Q: The target is a two-component system response regulator from Pseudomonadota.

Target sequence: MNHNRYSWEARSIAVLDDDPAQGDIFGKALLRAGYRCLVFREGKALQLHLQRASFDLLLLDWHLPNFSTEDTLEWVRTIGIGPRVPIIFMATRIGEAEITQALNAGADDYMAKPVSEAILLARVASVLRRAQPFRKHGVVCEFDQFRLDVCLGKAYLRGQPVSLTGKQFNLALLLFQHLDHPVSRAHITEAIWKTDVKLQSRTLDTHISALRTKLGLCSENGYLLRTIYGYGYRLERIASTVAT

Starting minibinder sequence: SKEEEEYMKLDKEIKEKAKKAKTEKDIKELVELFKKEKDPDLRFSLFENALAQIQKHNPDLVIYFHYEFVSKGLFQ

Here is the predicted structure of the unmutated complex.
């Protein structure tokens, strides 16, 4: 078995449960088992987080006061278009029609509450195992020390995971896909921030600065993220040659 | 740039406090620092960096840190 080459950043789980007693218990169990885990008490908070990052598994309470069944199903369908995130629903009581709707929309499993820690962990592990054969490992972009896994939305520097938000990952991917060619500020803004709001110039510039730091994009490391004044940015591969 | 320098200074301060956090009071003080960054996308990147430190050094505080962050509306 190849050891995964690196530090633990593999398996992150979101728990959505508006009952703090249950959500915190699930969260603590998952953290003790070695997963990364965030516990959300409101669907809007999770939805907002997903605009910036992803998880390897979503553990969702079916009945949430501010998250309608239609919102849940639409969200499951949306997630299923791109990199697929496995979803387990939890409920104390749920009708057979609702279970069928959830599974037909792409949910991977269902758990009846109450659930013991042992059963929770077993179900989570089982879903994560099954989901790996369904994940498209189609596009991995490698550039010397950098690896960008498009399906997982994850970046690696010399084999070590680099923590990027979803927007930062997409920005890095765009820049690497246009290696040695400039990308205009307008192009970047449309590709990464779309139509959400008018984006302040500071926001893009600071995200560029964060990428420079997180990925070590400086001439000493062979890759320079350069500002093209009045236009945008260019990621450049700088050849390291014997001084001549 | 000055913007890059401000972010990096804040990121360093947040990561050091996250690394040293031992109590919920420490987390409350830490979370207040995030208010200095007004851009929600940049605030999120600071959160991710802090979370990594807390999980590495005191994972028992992870759930409280996230809860405090959300309750203050800092993902907005």
């Amino acid at each position: 078995m190849n050891h995964n080459r690196y530090s633990w950043e593999a398996r992150s789980i979101a728990v959505l449960d508006d009952d703090p007693a249950q959500g915190d218990i699930f969260g603590k169990a998952l953290l003790r088992a070695g997963y990364r885990c965030l516990v959300f008490r409101e669907g809007k908070a999770l939805q907002l987080h997903l605009q910036r990052a992803s998880f390897d598994l979503l553990l969702l309470d079916w009945h949430l006061p501010n998250f309608s069944t239609e919102d849940t199903l639409e969200w499951v369908r949306t997630i299923g278009i791109g990199p697929r995130v496995p979803i387990i629903f939890m409920a104390t009581r749920i009708g057979e029609a609702e279970i069928t709707q959830a599974l037909n929309a792409g949910a991977d499993d269902y758990m009846a509450k109450p659930v013991s820690e042992a059963i929770l962990l077993a179900r989570v592990a089982s879903v994560l195992r099954r989901a790996q054969p369904f994940r498209k490992h189609g596009v991995v972009c490698e550039f010397d020390q950098f690896r960008l896994d498009v399906c997982l939305g994850k970046a690696y520097l010399r084999g070590q995971p680099v923590s990027l938000t979803g927007k930062q990952f997409n920005l890095a991917l765009l820049l690497f896909q246009h290696l040695d060619h400039p990308v205009s500020r307008a192009h970047i803004t449309e590709a990464i921030w779309k139509t959400d709001v008018k984006l302040q110039s500071r926001t893009l510039d600071t995200h560029i600065s964060a990428l420079r730091t997180k990925l070590g994009l400086c001439s000493e490391n062979g890759y320079l993220l350069r500002t093209i004044y009045g236009y945008g940015y260019r990621l450049e591969r700088i050849a390291s040659t014997v001084a001549t | 740039s000055k913007e890059e320098e401000e972010y990096m200074k804040l990121d360093k301060e947040i990561k050091e406090k996250a690394k040293k956090a031992k109590t919920e009071k420490d987390i409350k003080e830490l979370v207040e620092l995030f208010k200095k960054e007004k851009d929600p996308d940049l605030r999120f990147s600071l959160f991710e960096n802090a979370l990594a430190q807390i999980q590495k050094h005191n994972p028992d505080l992870v759930i409280y840190f996230h809860y405090e962050f959300v309750s203050k509306g800092l993902f907005q």

A: All structures and binding effects here are model predictions, so experiments might show something different.

Q: Does predicted binding get worse or better on changing the binder's glutamate 4 to asparagine?

A: Most likely neither. Glu4, in the first helix, only grazes the target's Ser209, and Asn4 makes no lasting contact, so there seems little to lose. The starting sequence remains the template, the best design so far.

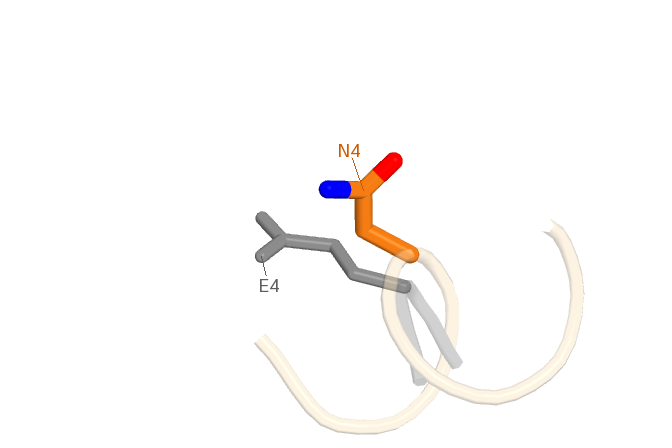
Glutamate 4 to asparagine, with the old side chain (gray) overlaid on the pose of the new (orange); target residues, blue in close-ups, are too distant to appear. These views use one predicted model apiece and draw its polar contacts as dashes; the text follows the consensus of the predictions, so the two can differ.

Q: Does methionine 8 to threonine retain, exceed or fall short of the template's binding?

A: It is predicted to retain it. Met8, also in the first helix, brushes the target's Ser209 and Thr213. Thr8 gives up those faint contacts at no evident cost, and the template stays.

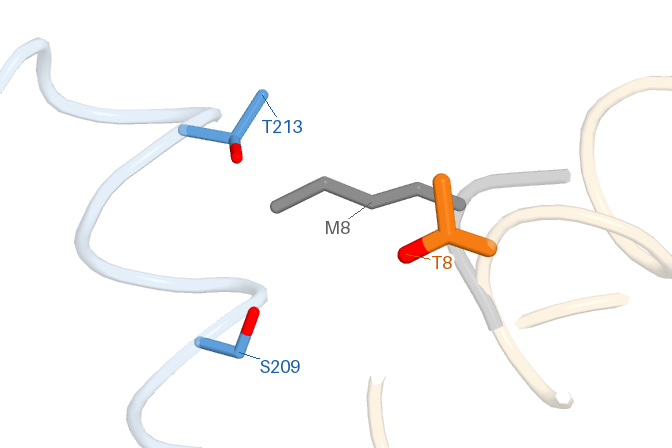
Methionine 8 to threonine, beside target residues Ser209 and Thr213.

Q: Weaker or stronger: the binder with histidine 66 to tyrosine?

A: Far weaker, by prediction. His66, in the fourth helix, rests against the target's Leu38 and Phe40 and hydrogen-bonds to the backbone of Val39. The tyrosine design cannot be placed reliably, perhaps because that fit and bond depend on histidine's particular ring.

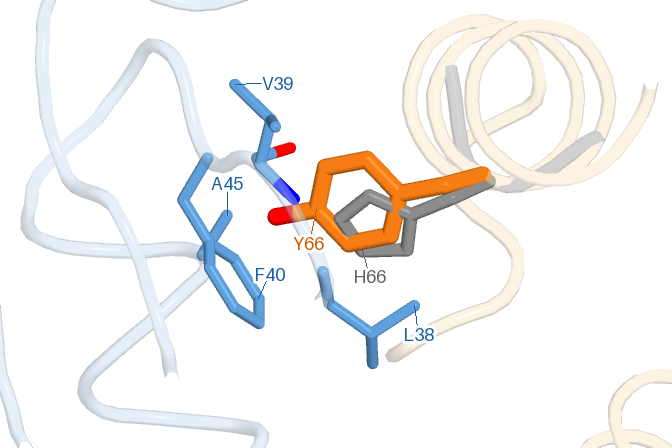
Histidine 66 to tyrosine, overlaid on the template's pose near target residues Leu38, Val39, Phe40 and Ala45.

Q: True or false: tyrosine 67 to histidine changes binding very little.

A: False; predicted binding improves. Tyr67, in the fourth helix, simply leans on the target's Arg41. His67 keeps that contact, meets the target's Val39, and hydrogen-bonds to its Asp24 and Arg41. A compact ring that can both donate and accept hydrogen bonds plausibly suits this charged patch. This design becomes the template.

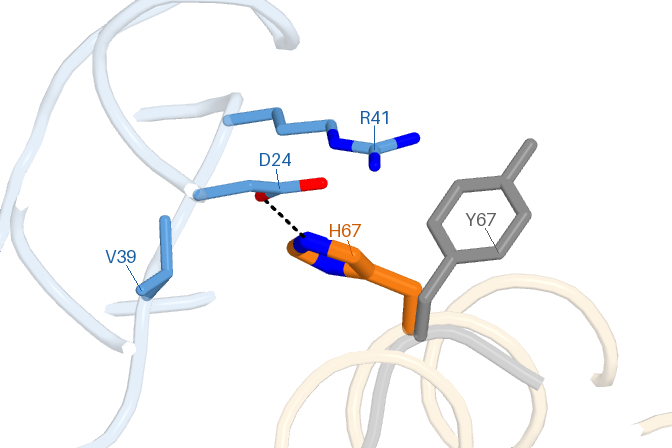
Tyrosine 67 to histidine, with target residues Asp24, Val39 and Arg41.

Q: Is binding worse or better with histidine 67 to phenylalanine?

A: Worse, the model predicts. Phe67 touches only the target's Arg41, and its ring cannot supply the hydrogen bonds, which supports their importance. Elsewhere, the binder's Glu4 and Phe44 lose touch with the target's Ser209 and Thr165, respectively. His67 stays.

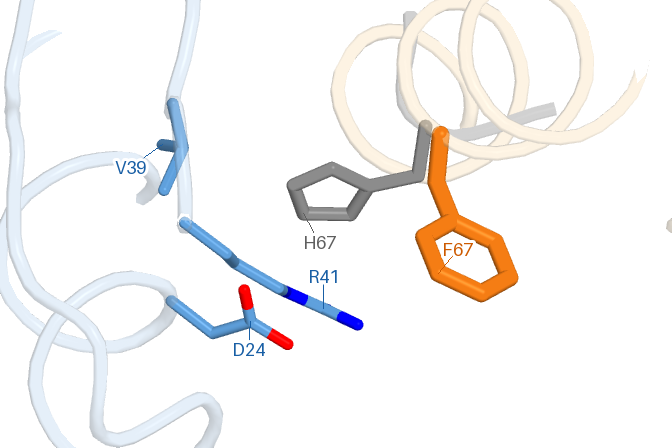
Histidine 67 to phenylalanine, with target residues Asp24, Val39 and Arg41.

Q: Does isoleucine 63 to valine match, exceed or fall short of the template?

A: It falls short in predicted binding. From the fourth helix, Ile63 nestles among the target's Asp24, Gly27, Lys28, Leu31 and Val39. Valine, one carbon smaller, reaches only Asp24 and Val39, probably leaving the hollow underfilled.

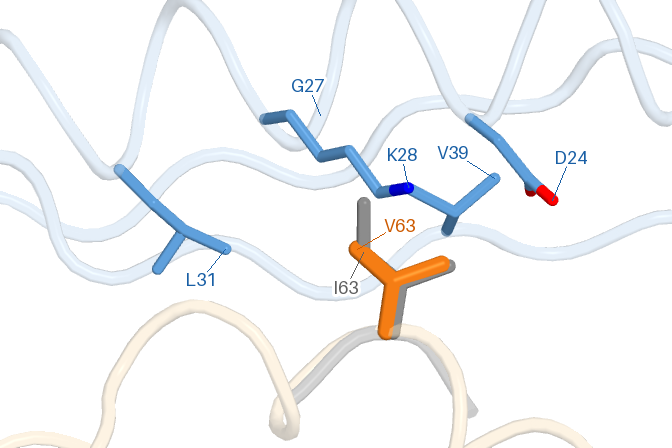
Isoleucine 63 to valine, among target residues Asp24, Gly27, Lys28, Leu31 and Val39.

Q: Weaker or stronger with aspartate 39 to glutamine?

A: Neither, as modelled. The binder's loop residue Asp39 hydrogen-bonds to the target's Thr203, while Gln39 finds no stable partner. The pose shifts, and the binder's Glu3 and Glu4 leave the target's Arg202, Asp205 and Ser209. The contacts do not explain why these losses are tolerated. The template keeps Asp39.

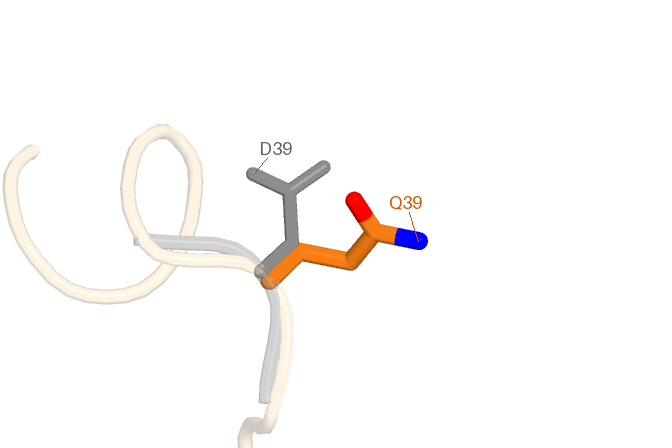
Aspartate 39 to glutamine, with the old binder overlaid on the new pose and no target residue near enough to show.

Q: True or false: phenylalanine 75 to leucine makes little difference.

A: False; computed binding improves. Both residues, in the binder's tail, touch the target's Leu48 and hydrogen-bond through their backbone to its Arg52. Leu75 also reaches the target's Ala45, and the binder's Gln76 now meets Leu48, suggesting that a branched side chain fits this helix better than a flat ring. Leu75 joins the template.

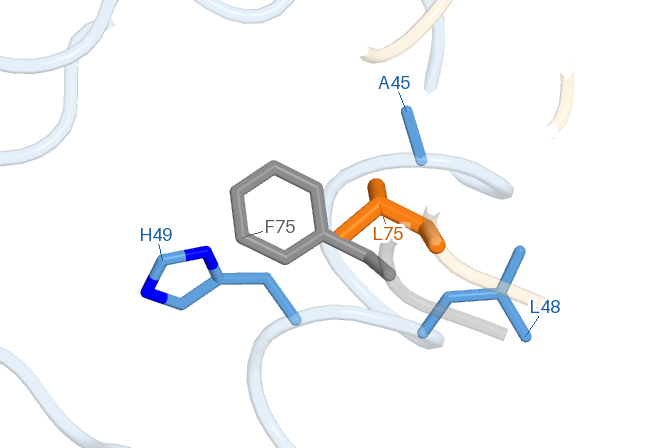
Phenylalanine 75 to leucine, against target residues Ala45, Leu48 and His49.

Q: Does binding get worse or better with histidine 66 to valine?

A: Much worse, the model predicts, and no dependable pose emerges. Valine's short, nonpolar side chain cannot replace the hydrogen bond to the target's Val39 backbone, and it probably covers Leu38 and Phe40 poorly.

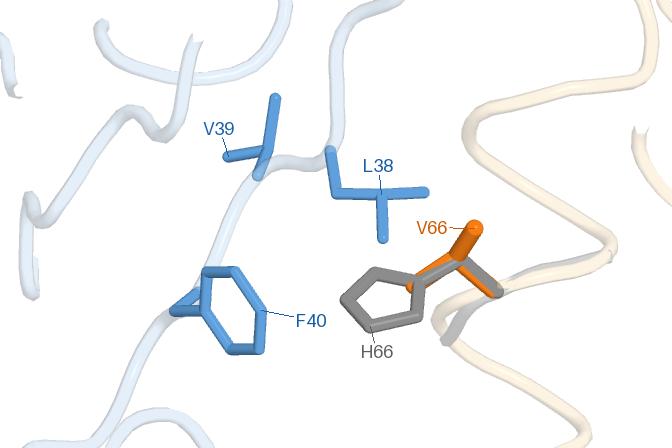
Histidine 66 to valine, overlaid on the template's pose beside target residues Leu38, Val39 and Phe40.

Q: Does phenylalanine 44 to tryptophan retain, exceed or fall short of the template's binding?

A: It is predicted to fall far short. In the third helix, either ring contacts the target's His49, Arg52 and Ala53. Elsewhere, though, the binder's Asp41 loses its hydrogen bond to the target's Trp193, while Glu3 and Phe47 part from the target's Arg202 and Leu38. The larger ring may wedge the surfaces apart.

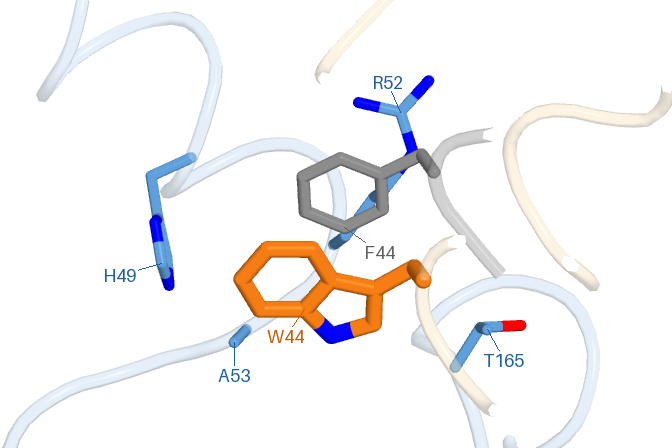
Phenylalanine 44 to tryptophan, among target residues His49, Arg52, Ala53 and Thr165.

Q: Weaker or stronger: the design with glutamate 48 to arginine?

A: Much weaker, as computed. Glu48, in the third helix, only skims the target's Ala53 and Thr165, yet the arginine design has no trustworthy pose. Such light contacts do not explain the drop; extra length or reversed charge may be responsible.

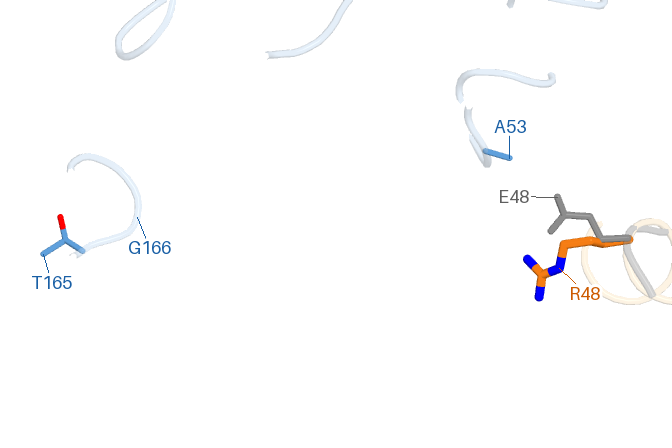
Glutamate 48 to arginine, near target residues Ala53, Thr165 and Gly166.

Q: True or false: phenylalanine 44 to leucine hardly changes binding.

A: False; predicted binding deteriorates. Leu44 keeps the target's Arg52 but loses His49 and Ala53, and a new contact between the binder's Pro40 and that arginine does not compensate. Leucine seems too small for the site.

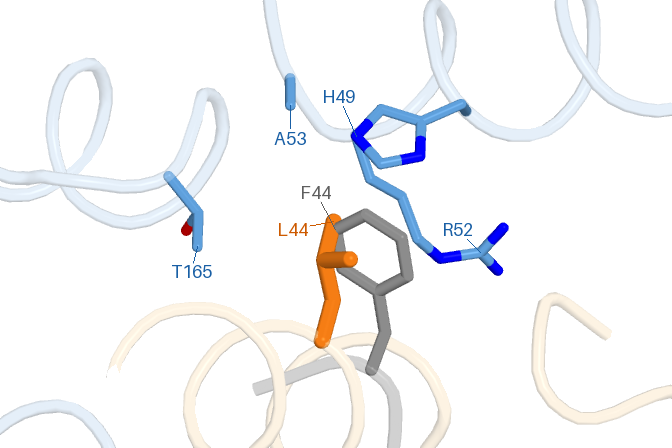
Phenylalanine 44 to leucine, among target residues His49, Arg52, Ala53 and Thr165.

Q: Is binding worse or better with phenylalanine 44 to tyrosine?

A: Worse, by prediction. Tyr44 preserves phenylalanine's contacts, touches the target's Thr165 and adds a hydrogen bond to its His49, so the contacts alone do not account for the result. Burying the hydroxyl may cost more than the bond repays. Phe44 stays.

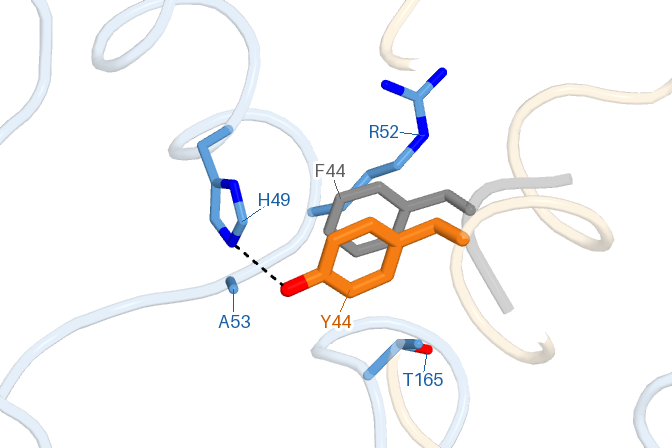
Phenylalanine 44 to tyrosine, among target residues His49, Arg52, Ala53 and Thr165.

Q: Does proline 59 to glutamine match, exceed or fall short of the template?

A: It exceeds it in modelled binding. Pro59, early in the fourth helix, scarcely reaches the target's Leu31. Gln59 lies against that leucine and hydrogen-bonds to the backbone of the target's Arg32, so length and a polar tip probably both help. Gln59 is carried forward.

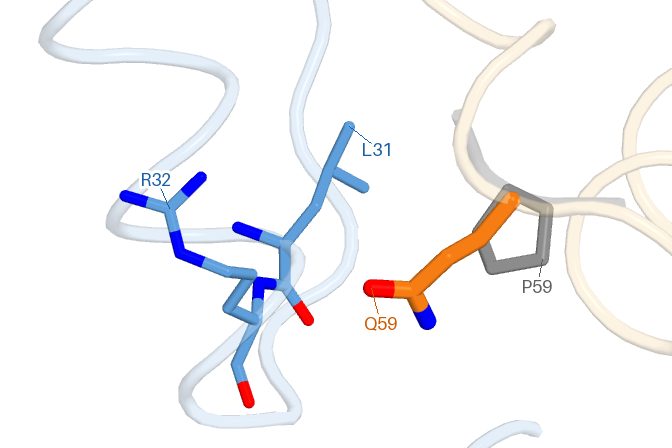
Proline 59 to glutamine, beside target residues Leu31 and Arg32.

Q: Weaker or stronger with aspartate 41 to glutamate?

A: Neither, the model suggests. Both acids form a salt bridge from the third helix to the target's Arg52. Glu41 trades the hydrogen bond to the target's Trp193 for contact with its Thr203, so the charge may matter more than the exact length. The template keeps Asp41.

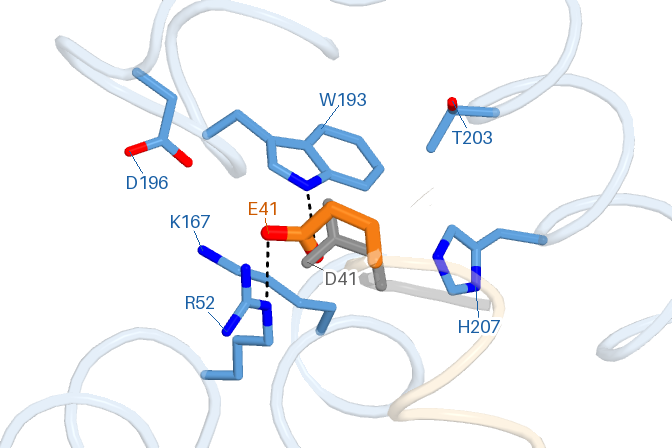
Aspartate 41 to glutamate, with target residues including Arg52, Trp193 and Thr203.

Q: True or false: on the template carrying Gln59, glutamate 48 to arginine changes binding very little.

A: False; predicted binding deteriorates sharply. Glu48 now sits against the target's Thr165, and the arginine design again cannot be positioned with confidence. The gain at binder position 59 apparently does not offset the mismatch.

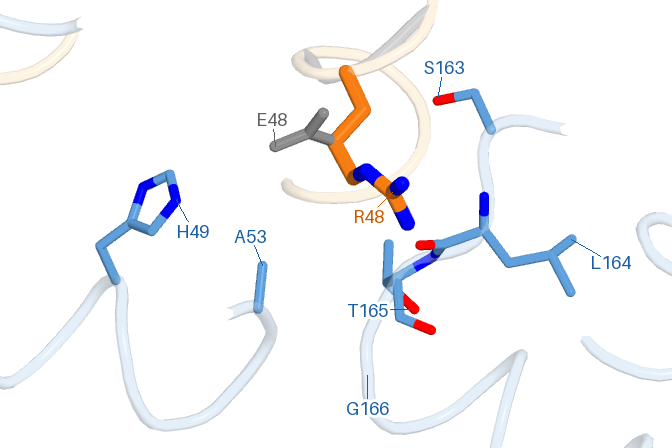
Glutamate 48 to arginine, overlaid on the template's pose near target residues including His49, Ala53 and Thr165.

Q: On this same template, is binding worse or better with histidine 66 to valine?

A: Far worse again, as predicted. His66 still rests on the target's Leu38 and Phe40 and bonds to its Val39 backbone, while the valine design finds no convincing placement. This histidine appears to anchor the binder.

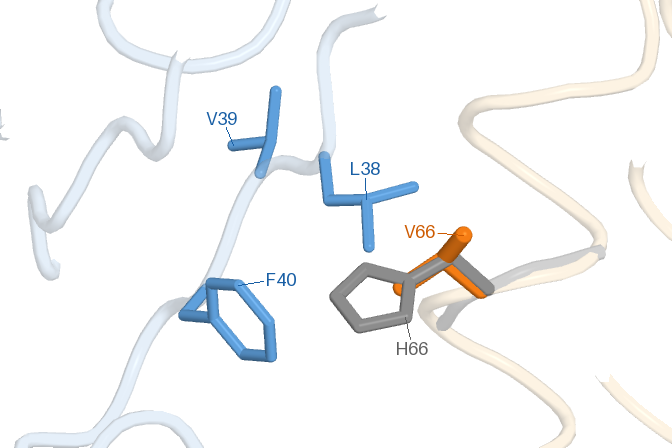
Histidine 66 to valine, beside target residues Leu38, Val39 and Phe40.

Q: Does leucine 75 to methionine retain, exceed or fall short of the template's binding?

A: It is expected to fall short. Met75 keeps the target's Leu48 and the backbone hydrogen bond to its Arg52, but touches His49 in place of Ala45. Phenylalanine also misses that alanine, so reaching it may be leucine's advantage.

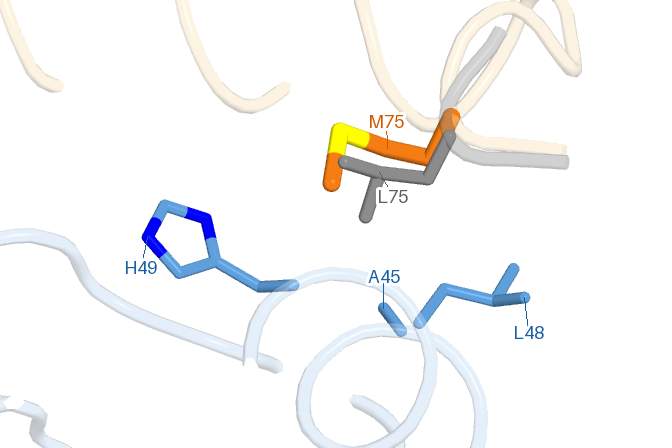
Leucine 75 to methionine, against target residues Ala45, Leu48 and His49.

Q: Which design ranks best overall?

A: The one combining the substitutions tyrosine 67 to histidine, phenylalanine 75 to leucine and proline 59 to glutamine. It is predicted to bind far better than the start, with a confidently modelled interface.

Its sequence: SKEEEEYMKLDKEIKEKAKKAKTEKDIKELVELFKKEKDPDLRFSLFENALAQIQKHNQDLVIYFHHEFVSKGLLQ

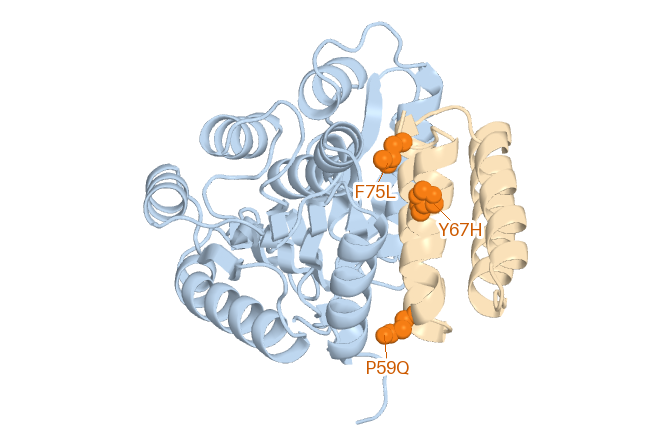
The final complex, with the target pale blue, the binder pale orange and the side chains that differ from the start as orange spheres.

Q: What does this target want from a binder?

A: The predictions favor closely fitted side chains and well-placed hydrogen bonds. On the binder's fourth helix, that means His66 at the target's Val39 backbone, Ile63 filling the space beside the target's Leu31, Gln59 reaching its Arg32 backbone, and His67 bonding to its Arg41. On the third helix, they favor phenylalanine at 44, while either acid at 41 can pair with the target's Arg52. In the tail, they favor Leu75 against the target's Ala45 and Leu48.

Binder positions 4, 8 and 39 tolerate the substitutions tried. The predictions weigh most heavily against tyrosine or valine at 66, tryptophan at 44 and arginine at 48. They also disfavor leucine or tyrosine at 44, valine at 63, phenylalanine or tyrosine at 67, and methionine or phenylalanine at 75.